Q: The target is YCII-related domain-containing protein, from Alphaproteobacteria, and the binder is a 71-residue minibinder.
Target sequence: MPMFAFICRDGGDKSEARRTHLIEHLRYVESIVDHMVVGGPCPPTAPFDLRQFEASLMVYKAETMSQARELLENDPYYKNKIWDSVETLLFNPVAGTYIGGTTWDIVDGQMIRKANAQTAE
Starting binder sequence: SIKEIEDQIDWVEYQIMIARNMIAWLERQARRASGARRRAILRFIRELRRQERELEREHRQLMRQLRRALQ

The predicted pose of the binder on its target:
């Protein structure tokens, strides 16, 4: 199933709105978690501060980009305009703990596709 | 209002959960690392623990506020 990455930027201090809608947002994420590969808030890093989030990053699996966008747009944080901008990418995972490591081996200096790389759900 | 205090408690508890998740993950990474990489990870863990302690203090203050508001 295709995967779509969304980088959702607050574009300013939305801490009060994020706080107000937090439980709605978490309940929504629970309701769609089978479509979520990974997701979470992004604190600032200069300086690092857990009291603020400047973005959210979500990776959804869906049959189409339109379906993935619908999952994003039904989020209470989207509906309440917490995010000023959303970057959307079709995402092709080739390595990571979610997919069992790498989808390749290097044998005698040659990249070879792993036999089971296409069975990841 | 009581709702505003409850929202702030929920928010602080969420932030504490995130801090603890990051610390747990970074501790696993530090056990696999050595040298400068390990030292950098440990510095970040110390900063996360500092911020977690601040959040825990705030949580206690909010819990006291809620108890007073419910009296």
């Amino acid at each position: 199933m295709p995967m779509f990455a969304f980088i959702c930027r607050d574009g300013g201090d939305k801490s009060e709105a994020r706080r107000t809608h937090l439980i709605e947002h978490l309940r929504y994420v629970e309701s769609i978690v089978d479509h979520m590969v990974v997701g979470g808030p992004c604190p600032p890093t200069a300086p690092f501060d857990l009291r603020q989030f400047e973005a959210s990053l979500m990776v959804y699996k869906a049959e189409t980009m339109s379906q993935a966008r619908e999952l994003l747009e039904n989020d209470p944080y989207y509906k309440n305009k917490i995010w000023d901008s959303v970057e959307t990418l079709l995402f092709n995972p080739v390595a990571g703990t979610y997919i069992g490591g790498t989808t390749w081996d290097i044998v005698d200096g040659q990249m070879i596709r792993k036999a089971n790389a296409q069975t990841a759900e | 209002s009581i709702k505003e205090i409850e929202d702030q408690i929920d928010w602080v508890e969420y932030q504490i959960m995130i801090a603890r998740n990051m610390i747990a993950w970074l501790e696993r990474q530090a056990r696999r690392a050595s040298g400068a990489r390990r030292r950098a990870i440990l510095r970040f863990i110390r900063e996360l623990r500092r911020q977690e302690r601040e959040l825990e203090r705030e949580h206690r203050q909010l819990m006291r506020q809620l108890r007073r508001a419910l009296q």
Every structure and every binding outcome here comes from a prediction model's judgement of the interface; none was measured in a lab. In the first trial, the binder takes three substitutions: Gln15→Trp in helix 1, with Phe44→Met and Glu54→Tyr in helix 2. Are they likely to be harmful to binding?

A: Yes, likely harmful: predicted binding is far worse, so the starting design remains the working design. There, Gln15 hydrogen-bonds to the backbone of the target's Leu50 and Arg51, Phe44 packs against the target's Phe48, and Glu54 only grazes Arg51. The model can't place the changed binder reliably, so the contacts don't explain the loss or divide it among the three.

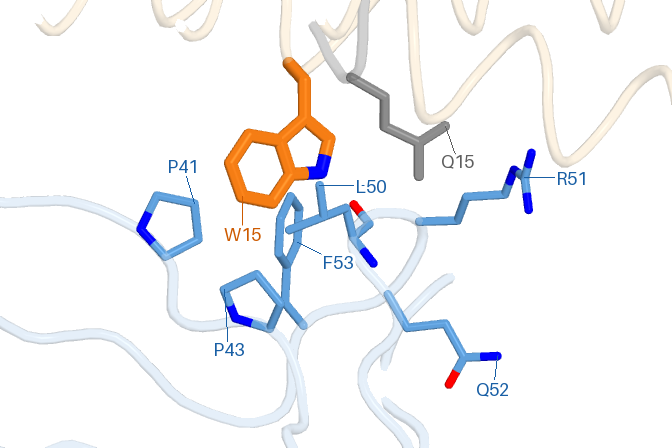
Gln15→Trp in the binder, near the target's Leu50, Arg51 and Phe53, with the old side chain gray, the new one orange and the target's residues blue. The close-ups each come from a single predicted structure, whose polar contacts are dashed; the text follows the consensus of the predictions, so the two can differ.

Q: The next trial pairs Phe44→Leu with Glu58→Lys, both in helix 2. Do they favour binding or disfavour it?

A: Neither, it seems: the prediction is about level, and the working design stays as it was. Leu44 still packs on the target's Phe48, probably because it is also greasy. Glu58 had a salt bridge with the target's Arg51; Lys58 loses it and puts a like charge nearby. Gln15 and Gln51 also lose some contacts, yet the overall prediction hardly moves, which the contacts don't explain.

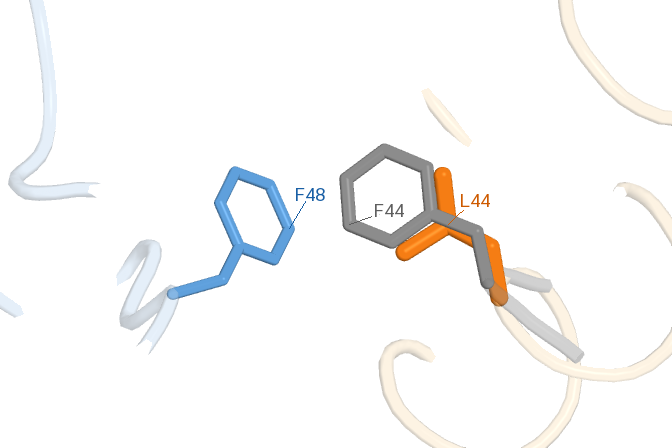
Phe44→Leu in the binder, beside the target's Phe48.

Q: Now three in helix 2: Leu48→Met, Gln51→Gly and Leu55→Ile. After these substitutions, does the predicted binding to the target go down?

A: Yes, it goes down, and they are not kept. Met48 still packs on the target's Phe48 and Leu50, and Ile55 gains contact with Arg51. Gln51, however, had hydrogen-bonded to the backbone of Phe48 and Leu50 and packed on Phe48. Glycine has no side chain to do either, which may be the main cost, though the trial doesn't separate the three.

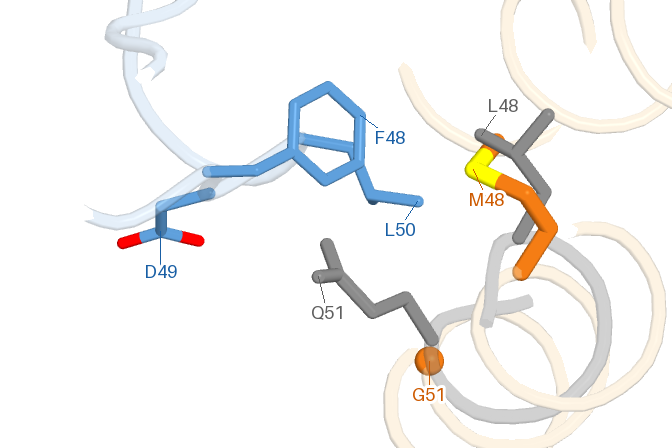
Leu48→Met and Gln51→Gly in the binder, near the target's Phe48 and Leu50.

Q: The next trial makes Gln15→Trp alone, in the working design. Is it likely to be harmful to binding?

A: Yes, likely harmful, and by a large margin; the working design keeps Gln15. This isolates the substitution: tryptophan here is enough for a large predicted loss without any partner. Its bulk may not fit where Gln15 reached the backbone of the target's Leu50 and Arg51, but with no reliable pose that is only an inference.

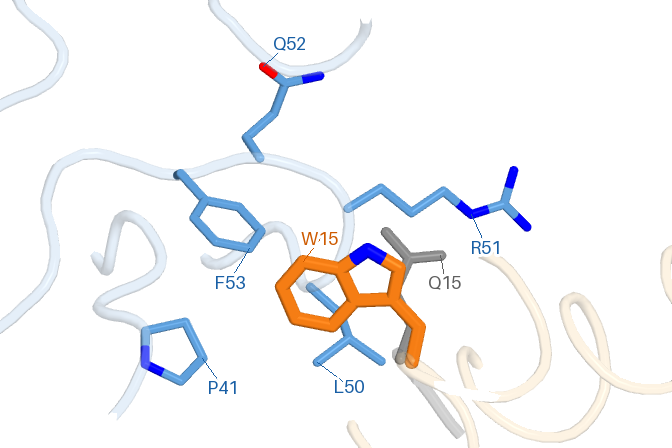
Gln15→Trp alone in the binder, near the target's Leu50, Arg51 and Phe53.

Q: Next come Asp10→Ile and Tyr14→Phe in helix 1, with Glu58→Gln in helix 2. Do they favour binding or disfavour it?

A: They disfavour it, by prediction, and the working design is unchanged. Ile10 still packs on the target's Ile23, and Phe14 still packs on Leu22 and Leu26. The visible loss is at position 58, where uncharged glutamine can't keep the salt bridge with the target's Arg51. That may contribute, but the blame can't be assigned to one substitution.

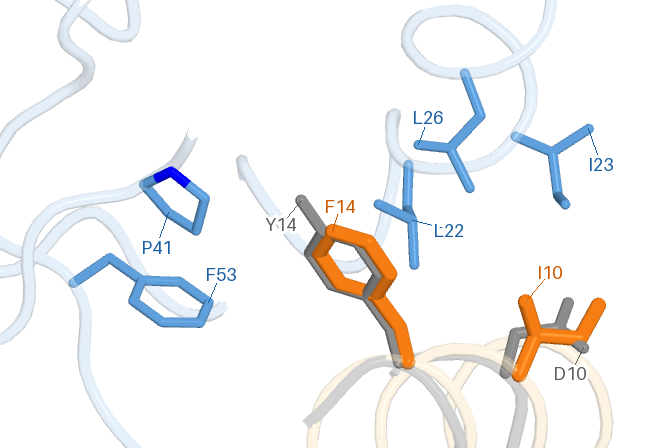
Tyr14→Phe and Asp10→Ile in the binder, near the target's Leu22, Ile23 and Leu26.

Q: Three changes in helix 1 follow: Asp7→Gln, Gln15→Arg and Trp25→Asp. After them, does the predicted binding to the target go down?

A: No, it goes up instead, and all three are carried forward in the new working design. Gln7 grazes the target's Arg19 and Thr20 much as Asp7 did, and position 25 has no steady contact either way. Arg15 gives up the backbone hydrogen bonds but packs on Arg51 and Phe53. Its long side chain may offer more contact surface, despite sitting near Arg51's like charge. The gain still belongs to the set.

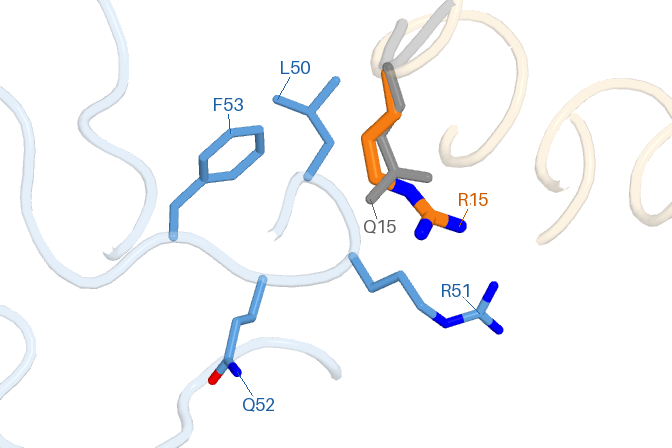
Gln15→Arg in the binder, near the target's Leu50, Arg51 and Phe53.

Q: From that design, the next trial makes Gln7→Lys and Arg15→Gln in helix 1, and Glu47→Pro in helix 2. Are they likely to be harmful to binding?

A: Yes, likely harmful, so Gln7, Arg15 and Glu47 stay. Lys7 gains a hydrogen bond to the backbone of the target's Thr20, and Gln15 regains its bonds to the backbone of Leu50 and Arg51. Meanwhile Phe44 loses its packing on Phe48. Proline tends to disrupt helices, so Pro47 may have disturbed helix 2, but the trial doesn't isolate it.

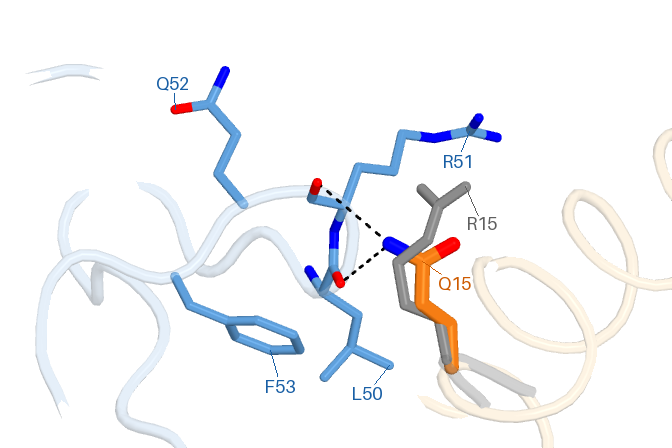
Arg15→Gln in the binder, near the target's Leu50, Arg51 and Phe53.

Q: A single substitution in helix 1 is next: Tyr14→Met. Does it favour binding or disfavour it?

A: It disfavours it strongly, according to the prediction, and Tyr14 stays. Tyrosine packs on the target's Leu22, Leu26 and Pro41; methionine keeps only Leu22. With nothing else changed, the loss belongs to this position. The likely reason is that a slim, flexible chain covers less of this greasy patch than a broad aromatic ring.

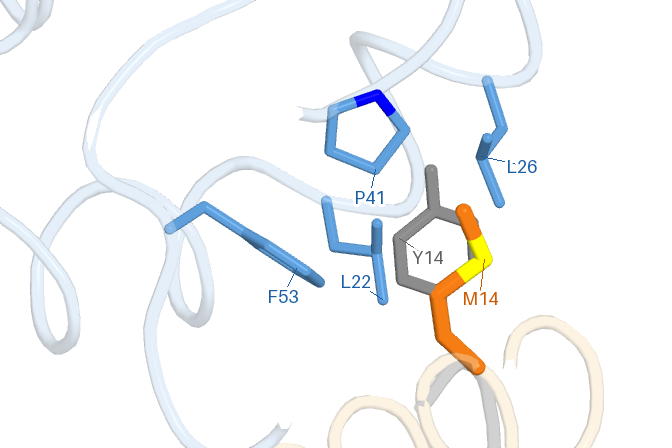
Tyr14→Met in the binder, near the target's Leu22, Leu26 and Pro41.

Q: Gln7→Phe in helix 1 is now paired with Glu58→Gln in helix 2. After these substitutions, does the predicted binding to the target go down?

A: Yes, it goes down, and neither is kept. Phe7 packs on the target's Thr20, where Gln7 only grazed it, and Arg15 gains a hydrogen bond to the backbone of Leu50. Gln58 again loses the salt bridge with Arg51. Losing that charge pairing may outweigh the gains, although Phe7 could also carry a cost.

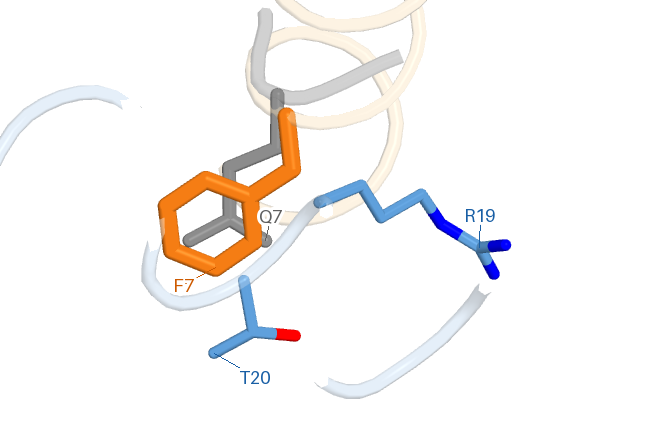
Gln7→Phe in the binder, near the target's Arg19 and Thr20.

Q: The next three are Arg15→Leu and Ala19→Pro in helix 1, and Gln51→Glu in helix 2. Are they likely to be harmful to binding?

A: Yes, likely harmful; the working design stands. Leu15 still packs on the target's Arg51 and Phe53, and Pro19 gains packing on Leu50. Glu51 packs on Leu50 but loses Gln51's hydrogen bonds to the backbone of Phe48 and Leu50, along with its packing on Phe48. Those lost bonds are a plausible cause, as is a proline within a helix, and the trial can't choose between them.

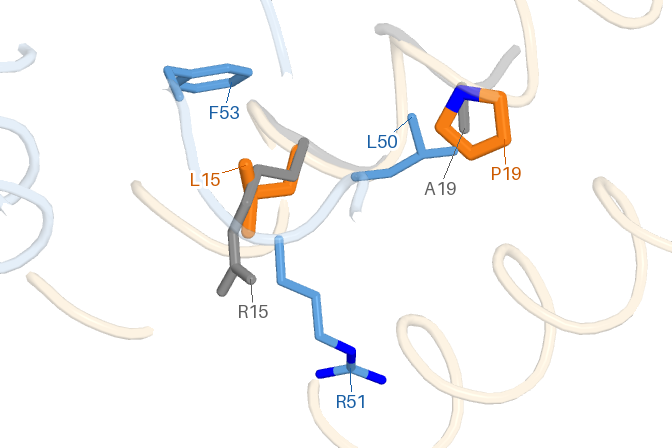
Arg15→Leu and Ala19→Pro in the binder, near the target's Leu50, Arg51 and Phe53.

Q: Helix 1 then takes Asp10→Glu, Arg15→Glu and Ala19→Leu together. Do they favour binding or disfavour it?

A: They disfavour it, with a large predicted drop, and none is kept. Glu10 still packs on the target's Ile23, and Glu15 even forms a salt bridge with Arg51. Yet the unchanged Gln51 loses its contacts with Phe48 and Leu50. The larger Leu19 may have shifted the helices, but that is uncertain. One new charge pair, at least, doesn't rescue the set.

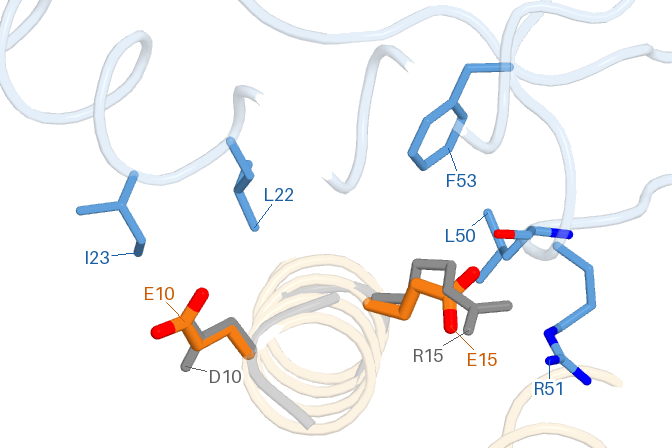
Arg15→Glu and Asp10→Glu in the binder, near the target's Ile23, Leu50 and Arg51.

Q: Trp11→Met, in helix 1, is tried alone. After this substitution, does the predicted binding to the target go down?

A: No, it goes up instead, and Met11 joins the working design. Trp11 packs on the target's Arg18, Arg19, Leu22 and Phe53; Met11 keeps all but Phe53. Elsewhere, Arg15 gains a hydrogen bond to the backbone of Leu50, and Leu55 now packs on Arg51. A smaller greasy side chain may let the neighbours settle closer. Here the gain does belong to one substitution.

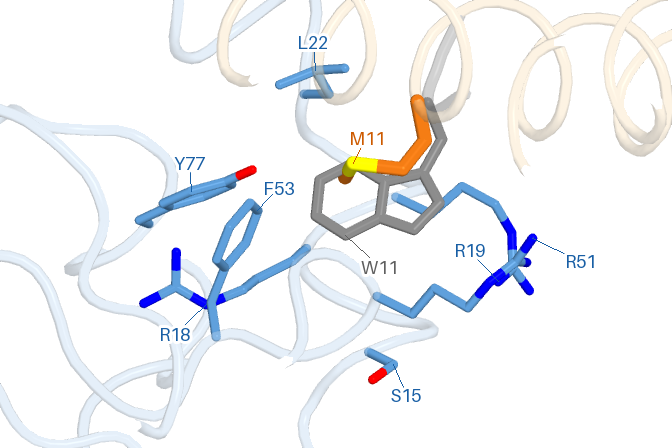
Trp11→Met in the binder, near the target's Arg18, Arg19, Leu22 and Phe53.

Q: With Met11 in place, the next trial makes Ala19→Val in helix 1 and Phe44→Tyr in helix 2. Are they likely to be harmful to binding?

A: Yes, likely harmful, so Ala19 and Phe44 remain. Val19 gains packing on the target's Leu50, and Tyr44 still packs on Phe48. But Arg15 loses its hydrogen bond to the backbone of Leu50, while Met22 and Gln51 lose their packing on Phe48. Tyrosine's added polar group may suit this greasy spot less well, though Val19 could equally be responsible.

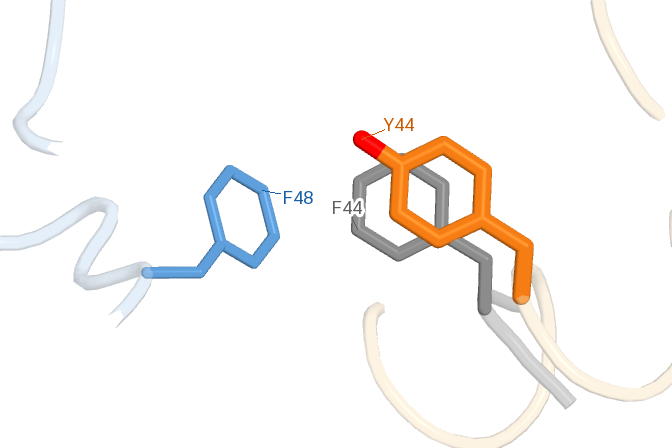
Phe44→Tyr in the binder, beside the target's Phe48.

Q: Next are Asp10→Val and Tyr14→Asn in helix 1, with Leu55→Arg in helix 2. Do they favour binding or disfavour it?

A: They disfavour it strongly, by prediction, and the working design is unchanged. Before the change, Asp10 packs on the target's Ile23, Tyr14 on Leu22, Leu26, Pro41 and Phe53, and Leu55 on Arg51. No reliable pose shows what replaces these contacts. Small, polar asparagine is a poor match for Tyr14's greasy surroundings, which may explain part of the loss.

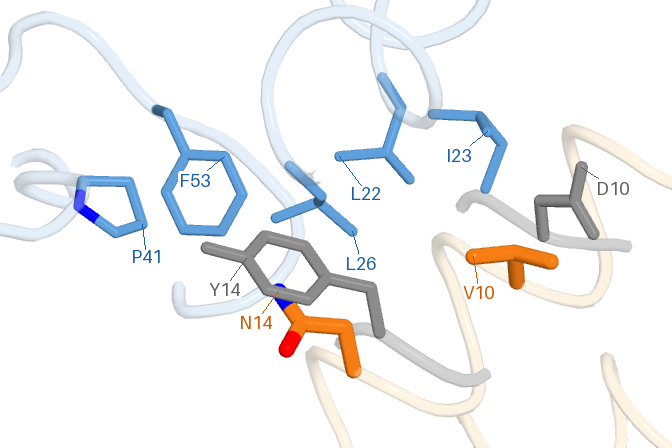
Tyr14→Asn and Asp10→Val in the binder, near the target's Leu22, Ile23, Leu26 and Pro41.

Q: Gln8→Tyr in helix 1 now comes with Leu55→Phe in helix 2. After these substitutions, does the predicted binding to the target go down?

A: No, it goes up, and both are carried forward. Tyr8 keeps Gln8's packing on the target's Arg19 and adds a hydrogen bond to it. Phe55 packs on Leu50 as well as Arg51, probably because its ring is larger than leucine's side chain. Glu54 also gains a salt bridge with Arg51. The two substitutions share the credit.

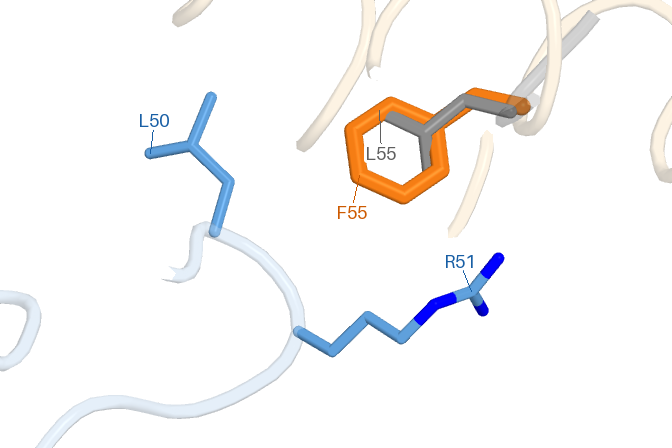
Leu55→Phe in the binder, near the target's Leu50 and Arg51.

Q: From this design, Gln7→Tyr in helix 1 is combined with Leu48→Trp in helix 2. Are they likely to be harmful to binding?

A: Yes, likely harmful, with a large predicted loss, and neither is kept. Gln7 only grazes the target's Arg19 and Thr20, while Leu48 packs on Phe48. Tryptophan may be too bulky for Leu48's place, but the model gives no reliable pose, and Tyr7's share is unknown.

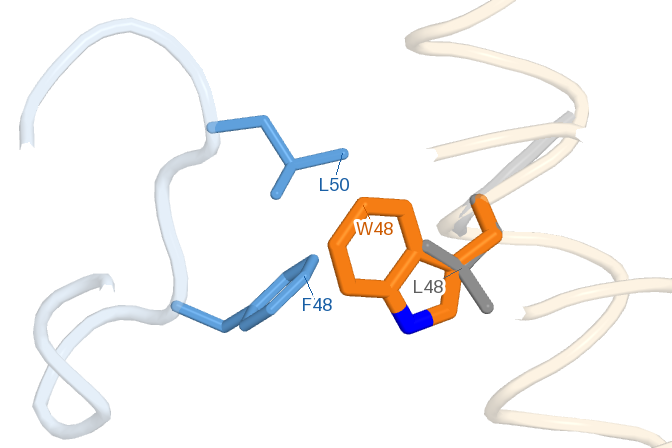
Leu48→Trp in the binder, laid onto the earlier design's pose, near the target's Phe48 and Leu50.

Q: Which design is the overall best?

A: The working design that gained Tyr8 and Phe55. It also carries Gln7, Met11, Arg15 and Asp25, and its predicted binding is far better than the starting design's.
Final binder sequence: SIKEIEQYIDMVEYRIMIARNMIADLERQARRASGARRRAILRFIRELRRQEREFEREHRQLMRQLRRALQ

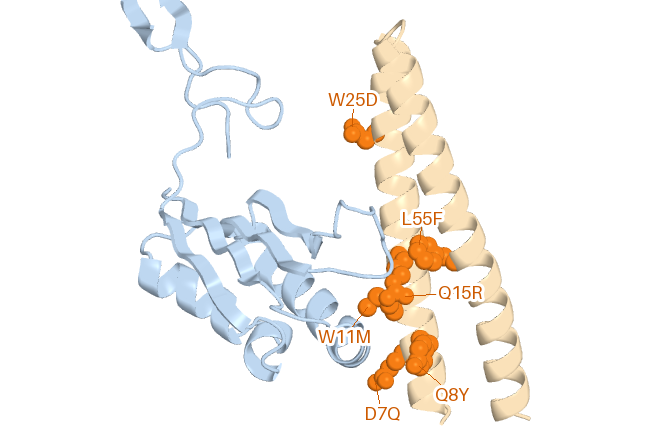
The whole final complex, with the target pale blue, the binder pale orange and the side chains that differ from the start as orange spheres.

Q: What does this target want from a binder?

A: The predictions favour two helices doing different jobs. In helix 1, Tyr14 covers the target's greasy patch of Leu22, Leu26 and Pro41; methionine alone fails badly there, and the sets containing phenylalanine or asparagine also lose. Met11 is favoured over tryptophan beside Arg18, Arg19 and Leu22. Position 15 favours a long, polar side chain near Leu50 and Arg51: arginine is in the best design, glutamine is workable, and tryptophan is clearly harmful. Tyr8 suits Arg19, though its gain is shared with Phe55.

In helix 2, Phe44 and Leu48 give the target's Phe48 a greasy surface, and leucine at 44 seems tolerable. Gln51 reaches the backbone of Phe48 and Leu50; both sets that replace it lose. Phe55 packs on Leu50 and Arg51, while Glu54 and Glu58 offer Arg51 negative charge. The value of Glu58 is less certain, since one set without it stays level and two do worse.

What to avoid, then, is tryptophan at 15 and methionine at 14. More tentatively, because other substitutions came along, the predictions also advise against tryptophan at 48, anything larger than alanine at 19, and proline within either helix. A new contact is not enough by itself: several losing sets gain one while disturbing others.